Client: Which surface of the target does this binder cover? The target is a DUF6508 domain-containing protein from Stenotrophomonas, possibly just one domain of it, and the binder is a 93-residue minibinder.

Target: MTLEPHLTREQLDCFIEYATSVLRSREAGQDVSPALEEFLAAVYAKGFVVPYDWISAYALHARDLEDAALLQSMDLDAFRRAAITHLRMDRFSEGHLKHLLQTGYFAAMAERARQLRTTLRGTP

Starting binder: MSIEELDIEKLEKIIKKYEEFYEKYKNNQKSKKMKRLLLIFELRLNALKRYLKKKKRGEGYKNKSKDDKKDVFEMVEQAEEDIEEIEEEFKKQ

Structure prediction before any mutation:
């Protein structure tokens, strides 16, 4: 069951670009809050986030959703579902994305997104 | 899709309805499915309460987007489905 509308290359590129900017801010020792706000605004505006029962996903799979090793097994749709869950969670649980930065899960999401991006080099 | 109908007064009534429903069933933990349904419902109810609290204080206006209202509307729709499933599961017991 794949989320509709389907994720586009441009939406995934947006995710990667802005997630990378957050990571650069962290590496530079800067306050990441402005970069995180930009990341959220950009991915929402681009349409990366679509309707999805993320609360059920979190209730059933909370441990798996923060397990960076499991990201490596996620196809594009599974990755999008996991990412949407974390993006929505941050809107209702202050500091959630900062927590994911601290644990390394946010960096793992950015890396998985880059890996998955290469699978979209098919017909335009 | 418009969600302007979901104002503070309506959300208060919905939350009260869901609190009463949760109280009625919260101790029915007889099956794995019922435990799962009640957990999901409780999480949705808590998220709705958090949104109402923020809206009453005027918090979040700086970062407020239509996406927050849309997500809340979806949670209400999903909670109504949860209620049906909980009632059906209870009947099986």
């Amino acid at each position: 069951m794949t989320l509709e509308p389907h994720l586009t290359r441009e939406q995934l590129d947006c995710f990667i670009e802005y997630a990378t900017s957050v990571l650069r801010s962290r590496e530079a020792g800067q306050d990441v809050s402005p970069a995180l706000e930009e990341f959220l605004a950009a991915v929402y505006a681009k349409g990366f986030v679509v309707p999805y029962d993320w609360i059920s996903a979190y209730a059933l799979h909370a441990r798996d959703l923060e397990d960076a090793a499991l990201l490596q097994s996620m196809d594009l749709d599974a990755f999008r579902r996991a990412a949407i869950t974390h993006l929505r969670m941050d809107r209702f649980s202050e500091g959630h994305l900062k927590h994911l930065l601290q644990t390394g899960y946010f960096a793992a999401m950015a890396e998985r997104a880059r890996q998955l991006r290469t699978t979209l080099r098919g017909t335009p | 899709m418009s969600i302007e109908e979901l104002d503070i007064e309506k959300l208060e009534k919905i939350i009260k309805k869901y609190e009463e429903f949760y109280e009625k069933y919260k101790n029915n933990q007889k099956s794995k499915k019922m435990k799962r349904l009640l957990l999901i419902f409780e999480l949705r109810l808590n998220a709705l309460k958090r949104y109402l609290k923020k809206k009453k204080r005027g918090e979040g206006y700086k970062n407020k987007s239509k996406d927050d209202k849309k997500d809340v509307f979806e949670m209400v729709e999903q909670a109504e489905e949860d209620i049906e499933e909980i009632e059906e599961e209870f009947k099986k017991q």

Consultant: It covers two neighbouring stretches of the target, mostly helical. One runs from Pro51 to Leu60 and includes the acidic Asp53 and the nonpolar Trp54 and Ile55. The other presents Arg88, Arg91 and Phe92. The binder meets them with its second and third helices. All structures and outcomes here are computed, and no binding has been measured.

Client: Is the design with S31T, A47I and Q78G a predicted upgrade over the running best, our starting binder?

Consultant: No, it's a large predicted downgrade. In the starting binder, loop residue Ser31 has no steady contact, Ala47 grazes the target's Ile55 and Phe92, and Gln78 rests against the target's Asp53. The edited binder has no reliable placement on the target. Glycine removes a side chain and tends to loosen helices, but with three edits together, none can be singled out.

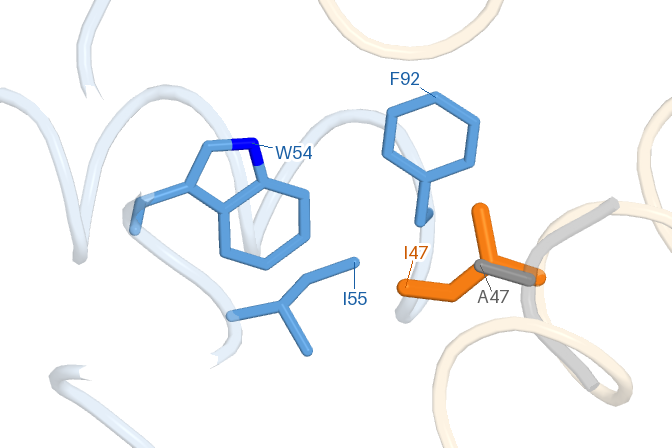
A47I laid onto the earlier pose near target Trp54, Ile55 and Phe92, with the old side chain gray, the new one orange and target residues blue. Dashes in these pictures mark polar contacts in a single prediction; the text counts only contacts that most of the models share.

Client: Does Q78L alone lose or gain predicted affinity?

Consultant: It loses a great deal in the prediction. The binder's Gln78, on helix 3, lies against the target's Asp53, and with leucine no convincing complex forms. A polar amide may suit an acidic neighbour better, though that is only a guess from this one background.

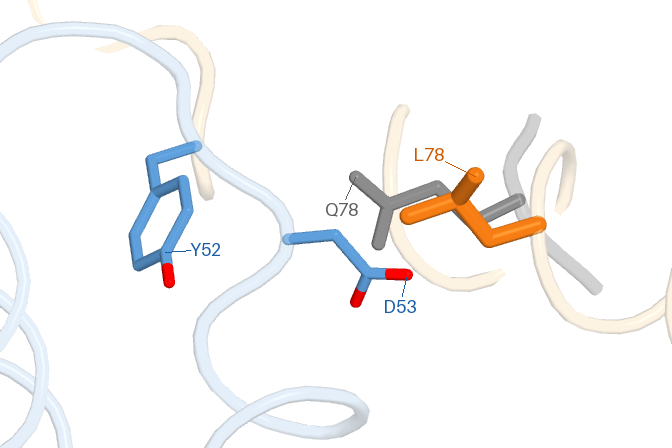
Q78L beside target Tyr52 and Asp53.

Client: How does D68Y compare with the running best in expected affinity?

Consultant: It is expected to match it closely. The binder's Asp68 forms a salt bridge with the target's Arg91. Tyrosine instead hydrogen-bonds to that arginine's backbone and lies against both Arg91 and Phe92. The new contacts seem to offset the lost charge pair, and we keep aspartate.

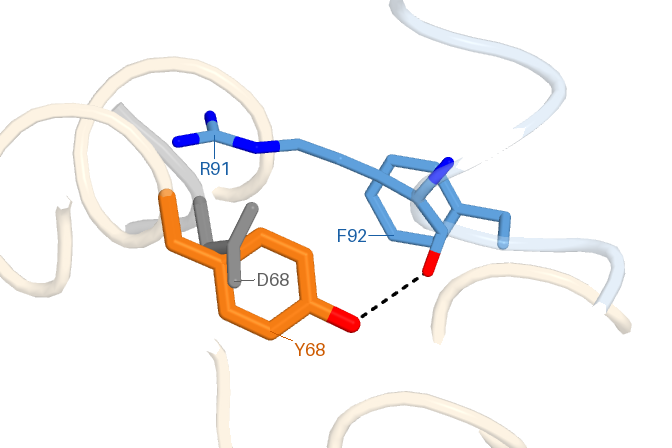
D68Y with target Arg91 and Phe92.

Client: Does combining R36E, N63K and Q78L hurt predicted binding?

Consultant: No, it helps in the prediction, and all three edits carry forward into a new running best. The binder's Glu36 touches the target's Leu60, as arginine did. Its loop residue 63 gives up a faint contact with Arg91, and Leu78 takes glutamine's place against Asp53. The binder's Arg44 also loses its hydrogen bond to the target's Ser56. These contacts don't explain the gain. Since Q78L fares so badly alone, its effect evidently depends on the accompanying edits.

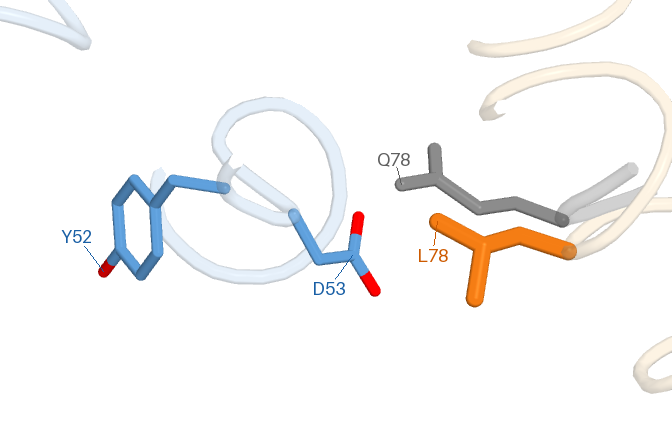
Q78L in the combined design, beside target Tyr52 and Asp53.

Client: In which direction does L78T push modelled binding?

Consultant: Sharply downward in the model. The binder's Leu78 leans on the target's Asp53, whereas the threonine design finds no dependable pose. Threonine is shorter and less favorable in a helix, either of which might matter. Polarity alone evidently isn't enough beside this aspartate.

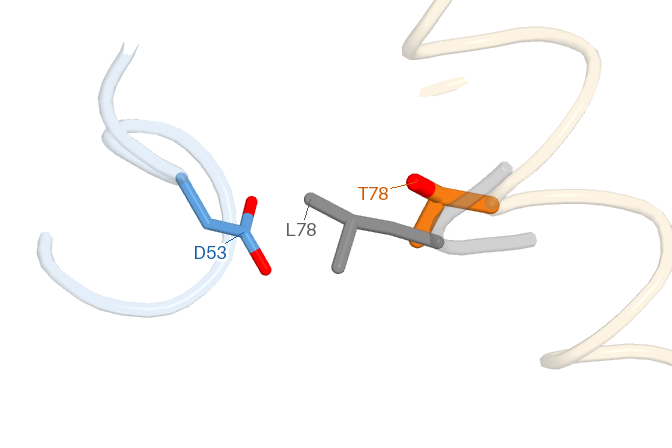
L78T next to target Asp53.

Client: Is A47I by itself predicted to leave the target bound more firmly than the running best does?

Consultant: Yes, more firmly by prediction, and it becomes the running best. The binder's Ala47, on helix 2, reaches only the target's Phe92, while isoleucine reaches Trp54 and Ile55 too. The binder's Leu43 also gains contact with Ile55 and Tyr58, although its Asp67, Asp68 and Asp71 lose some packing. The larger nonpolar side chain probably fills the space between the target's two stretches. Its earlier appearance in a losing combination hid that benefit.

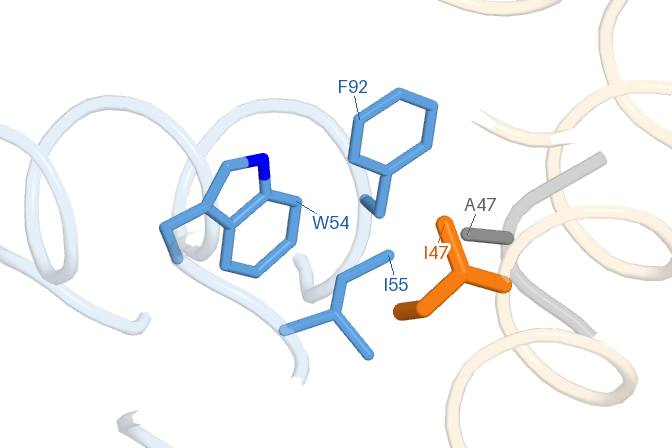
A47I among target Trp54, Ile55 and Phe92.

Client: Is the design with R44Y, D71E and L78Y an upgrade in predicted binding?

Consultant: No, it's a predicted downgrade. In the running best, the binder's Arg44 pairs with the target's Asp53, touches Ile55 and again hydrogen-bonds to Ser56. Tyrosine keeps only the Ile55 contact, and Tyr78 loses hold of Asp53. The binder's Glu71 keeps the salt bridge to Arg88 and drops the one to Arg91, while adding a hydrogen bond to Trp54 and packing against Trp54, Arg88 and Phe92. Binder Met75 reaches Trp54 as well. The losses around Asp53 may outweigh these additions, but the edits aren't separated.

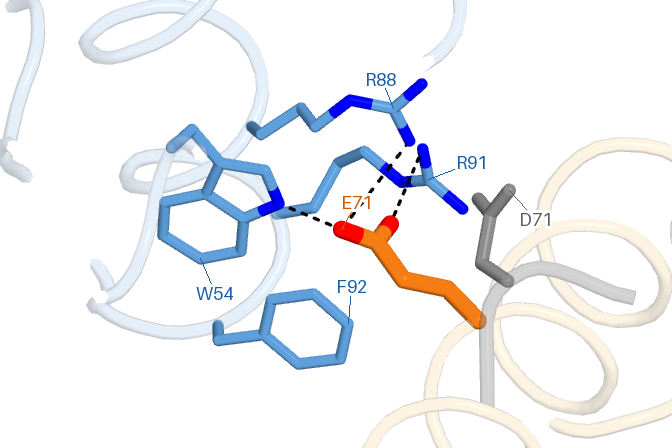
D71E with target Trp54, Arg88, Arg91 and Phe92.

Client: Does I40A lose or gain computed affinity?

Consultant: It loses computed affinity heavily. The binder's Ile40 sits against the target's Ser56 and Leu60, and with alanine the model cannot place the binder with confidence. A methyl group is probably too small to support this end of the interface.

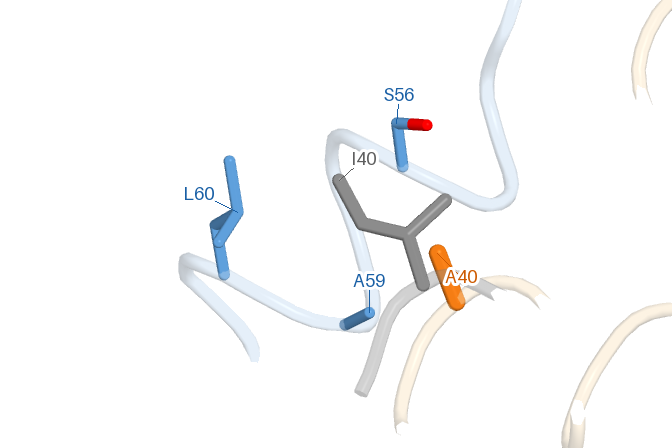
I40A near target Ser56, Ala59 and Leu60.

Client: How does E36K compare with the running best in predicted affinity?

Consultant: The predictions are closely matched, so glutamate stays. The binder's residue 36 touches the target's Leu60 with either charge, as it did with arginine. The contact probably uses the hydrocarbon stem that all three share.

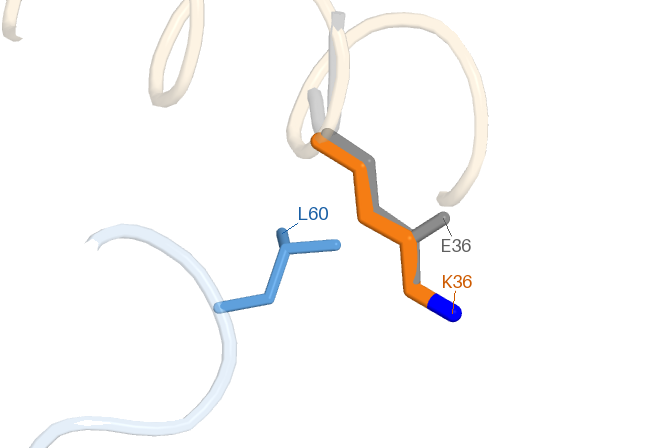
E36K beside target Leu60.

Client: Does R44H hurt binding in the model?

Consultant: Yes, it hurts modelled binding. Histidine still touches the target's Ile55, but loses arginine's salt bridge to Asp53 and hydrogen bond to Ser56. Being shorter and mostly uncharged, it is a poor substitute. This single edit suggests that the binder's Arg44 matters for its reach and charge.

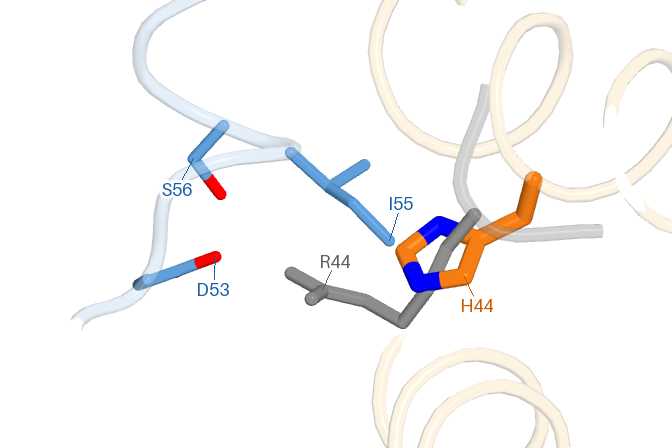
R44H with target Asp53, Ile55 and Ser56.

Client: Which way do R44F, K54Q and L78A together push predicted binding?

Consultant: The prediction goes far downward, and the binder adopts a different pose. None of the three new side chains holds a steady contact. The binder's Lys54 already had none, but Arg44 and Leu78 both met the target's Asp53. Removing both plausibly unseats the binder, though their shares of the loss are unknown.

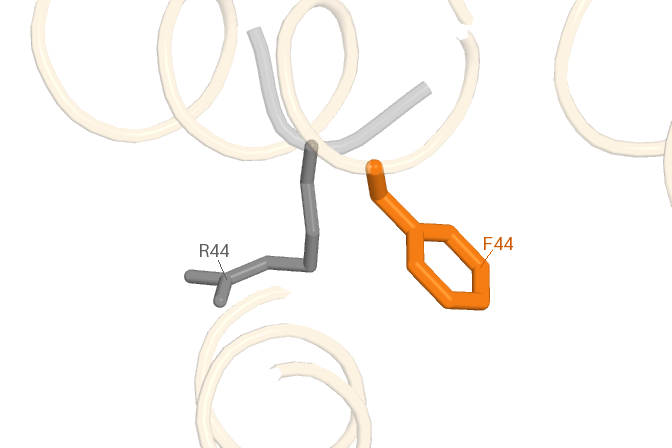
R44F, with the old binder laid onto the new pose and no target residue near enough to draw.

Client: With L39A, I40Q and I47R, is the target expected to be bound more firmly?

Consultant: No, it is expected to be bound far less firmly, and no trustworthy pose emerges. In the running best, the binder's Leu39 and Ile40 meet the target's Leu60, with Ile40 also on Ser56, and Ile47 nestles among Trp54, Ile55 and Phe92. The edits shrink one nonpolar side chain, make another polar and put a charge into a greasy site. Any of these could contribute.

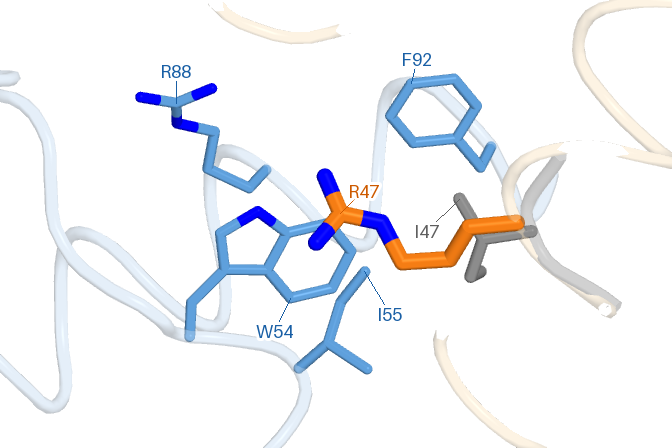
I47R laid onto the earlier pose near target Trp54, Ile55, Arg88 and Phe92.

Client: Do L39F, R44W and D68N make a predicted upgrade?

Consultant: No, they make a large predicted downgrade, with the binder's position left uncertain. Its Arg44 and Asp68 formed salt bridges to the target's Asp53 and Arg91, and both charges are removed, while a bulkier ring replaces Leu39 beside Leu60. Losing Arg44 is a reasonable suspect, given R44H, but crowding could also play a part.

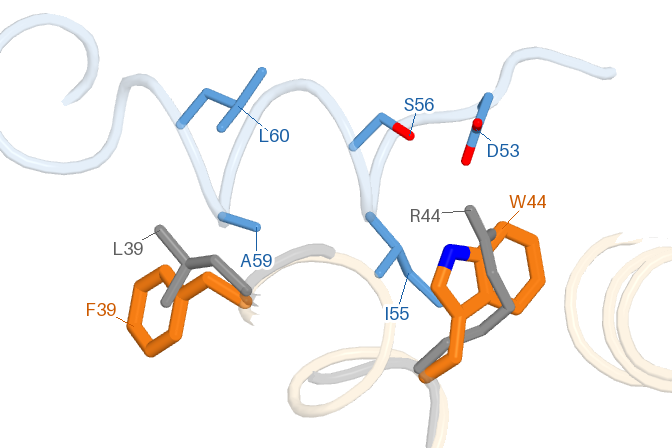
R44W and L39F laid onto the earlier pose near target Asp53, Ile55, Ser56, Ala59 and Leu60.

Client: Does K54H lose or gain predicted affinity?

Consultant: Neither, by prediction, so lysine stays. Neither side chain at binder position 54 contacts the target steadily, which may explain the tolerance. The binder's Arg50 picks up a hydrogen bond to the backbone of the target's Phe92, with no clear benefit.

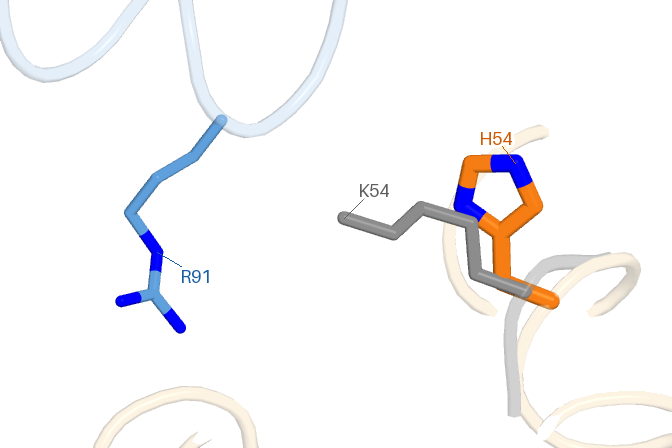
K54H near target Arg91.

Client: How does M75I compare with the running best in modelled affinity?

Consultant: It far outperforms it in the model and becomes the running best. The binder's Met75, on helix 3, touches the target's Ile55 and Phe92, while isoleucine touches only Ile55. The contacts alone don't account for the gain. A compact, less flexible side chain may let the helix settle more snugly.

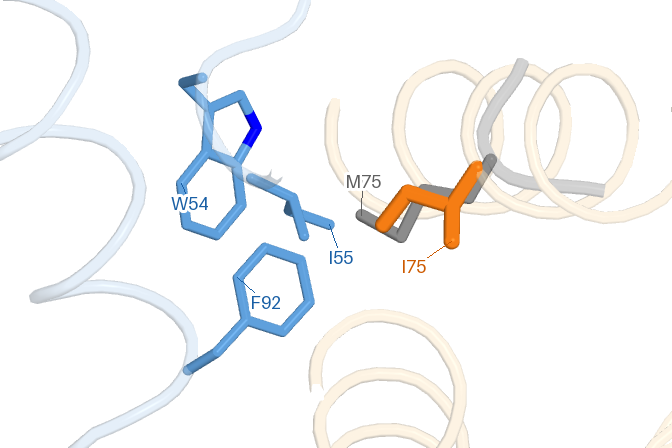
M75I with target Trp54, Ile55 and Phe92.

Client: Does Y51D hurt expected binding?

Consultant: Yes, it is expected to hurt, so tyrosine stays. The binder's residue 51 touches the target's Phe92 either way, and its Asp71 gains a salt bridge to Arg91. Even so, a small charged group probably covers that phenyl ring less well than an aromatic partner does.

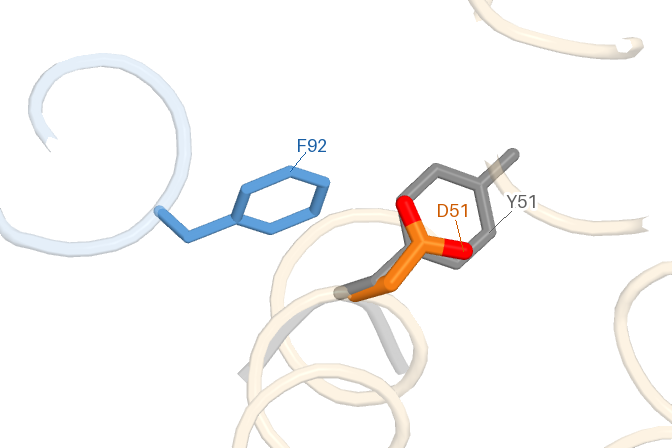
Y51D beside target Phe92.

Client: Which design is best overall?

Consultant: The one carrying R36E, A47I, N63K, M75I and Q78L. Its predicted binding is far better than the starting binder's, and its interface is modelled with confidence.

Final binder: MSIEELDIEKLEKIIKKYEEFYEKYKNNQKSKKMKELLLIFELRLNILKRYLKKKKRGEGYKKKSKDDKKDVFEIVELAEEDIEEIEEEFKKQ

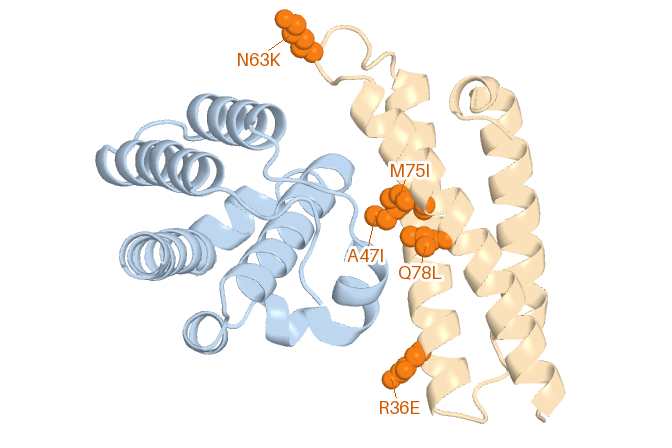
The whole final complex, with the target pale blue, the binder pale orange and side chains that differ from the start as orange spheres.

Client: What does this target want from a binder?

Consultant: The predictions favor a nonpolar centre flanked by charge pairs. Isoleucine at binder position 47 meets the target's Trp54, Ile55 and Phe92, and isoleucine at 75 meets Ile55. The binder's Tyr51 and Val72 cover Phe92, while Ile40 and Leu43 lie along the helix from Ile55 to Leu60. At the edges, the binder's Arg44 pairs with Asp53, Asp71 with Arg88 and Asp68 with Arg91, although tyrosine does about as well at 68.

Binder positions 36 and 54 tolerate the swaps tried. Position 78 is sensitive to context, with leucine faring well only alongside other edits. The predictions argue against shrinking Ile40, replacing Arg44 with a ring, and putting aspartate at 51 or threonine at 78.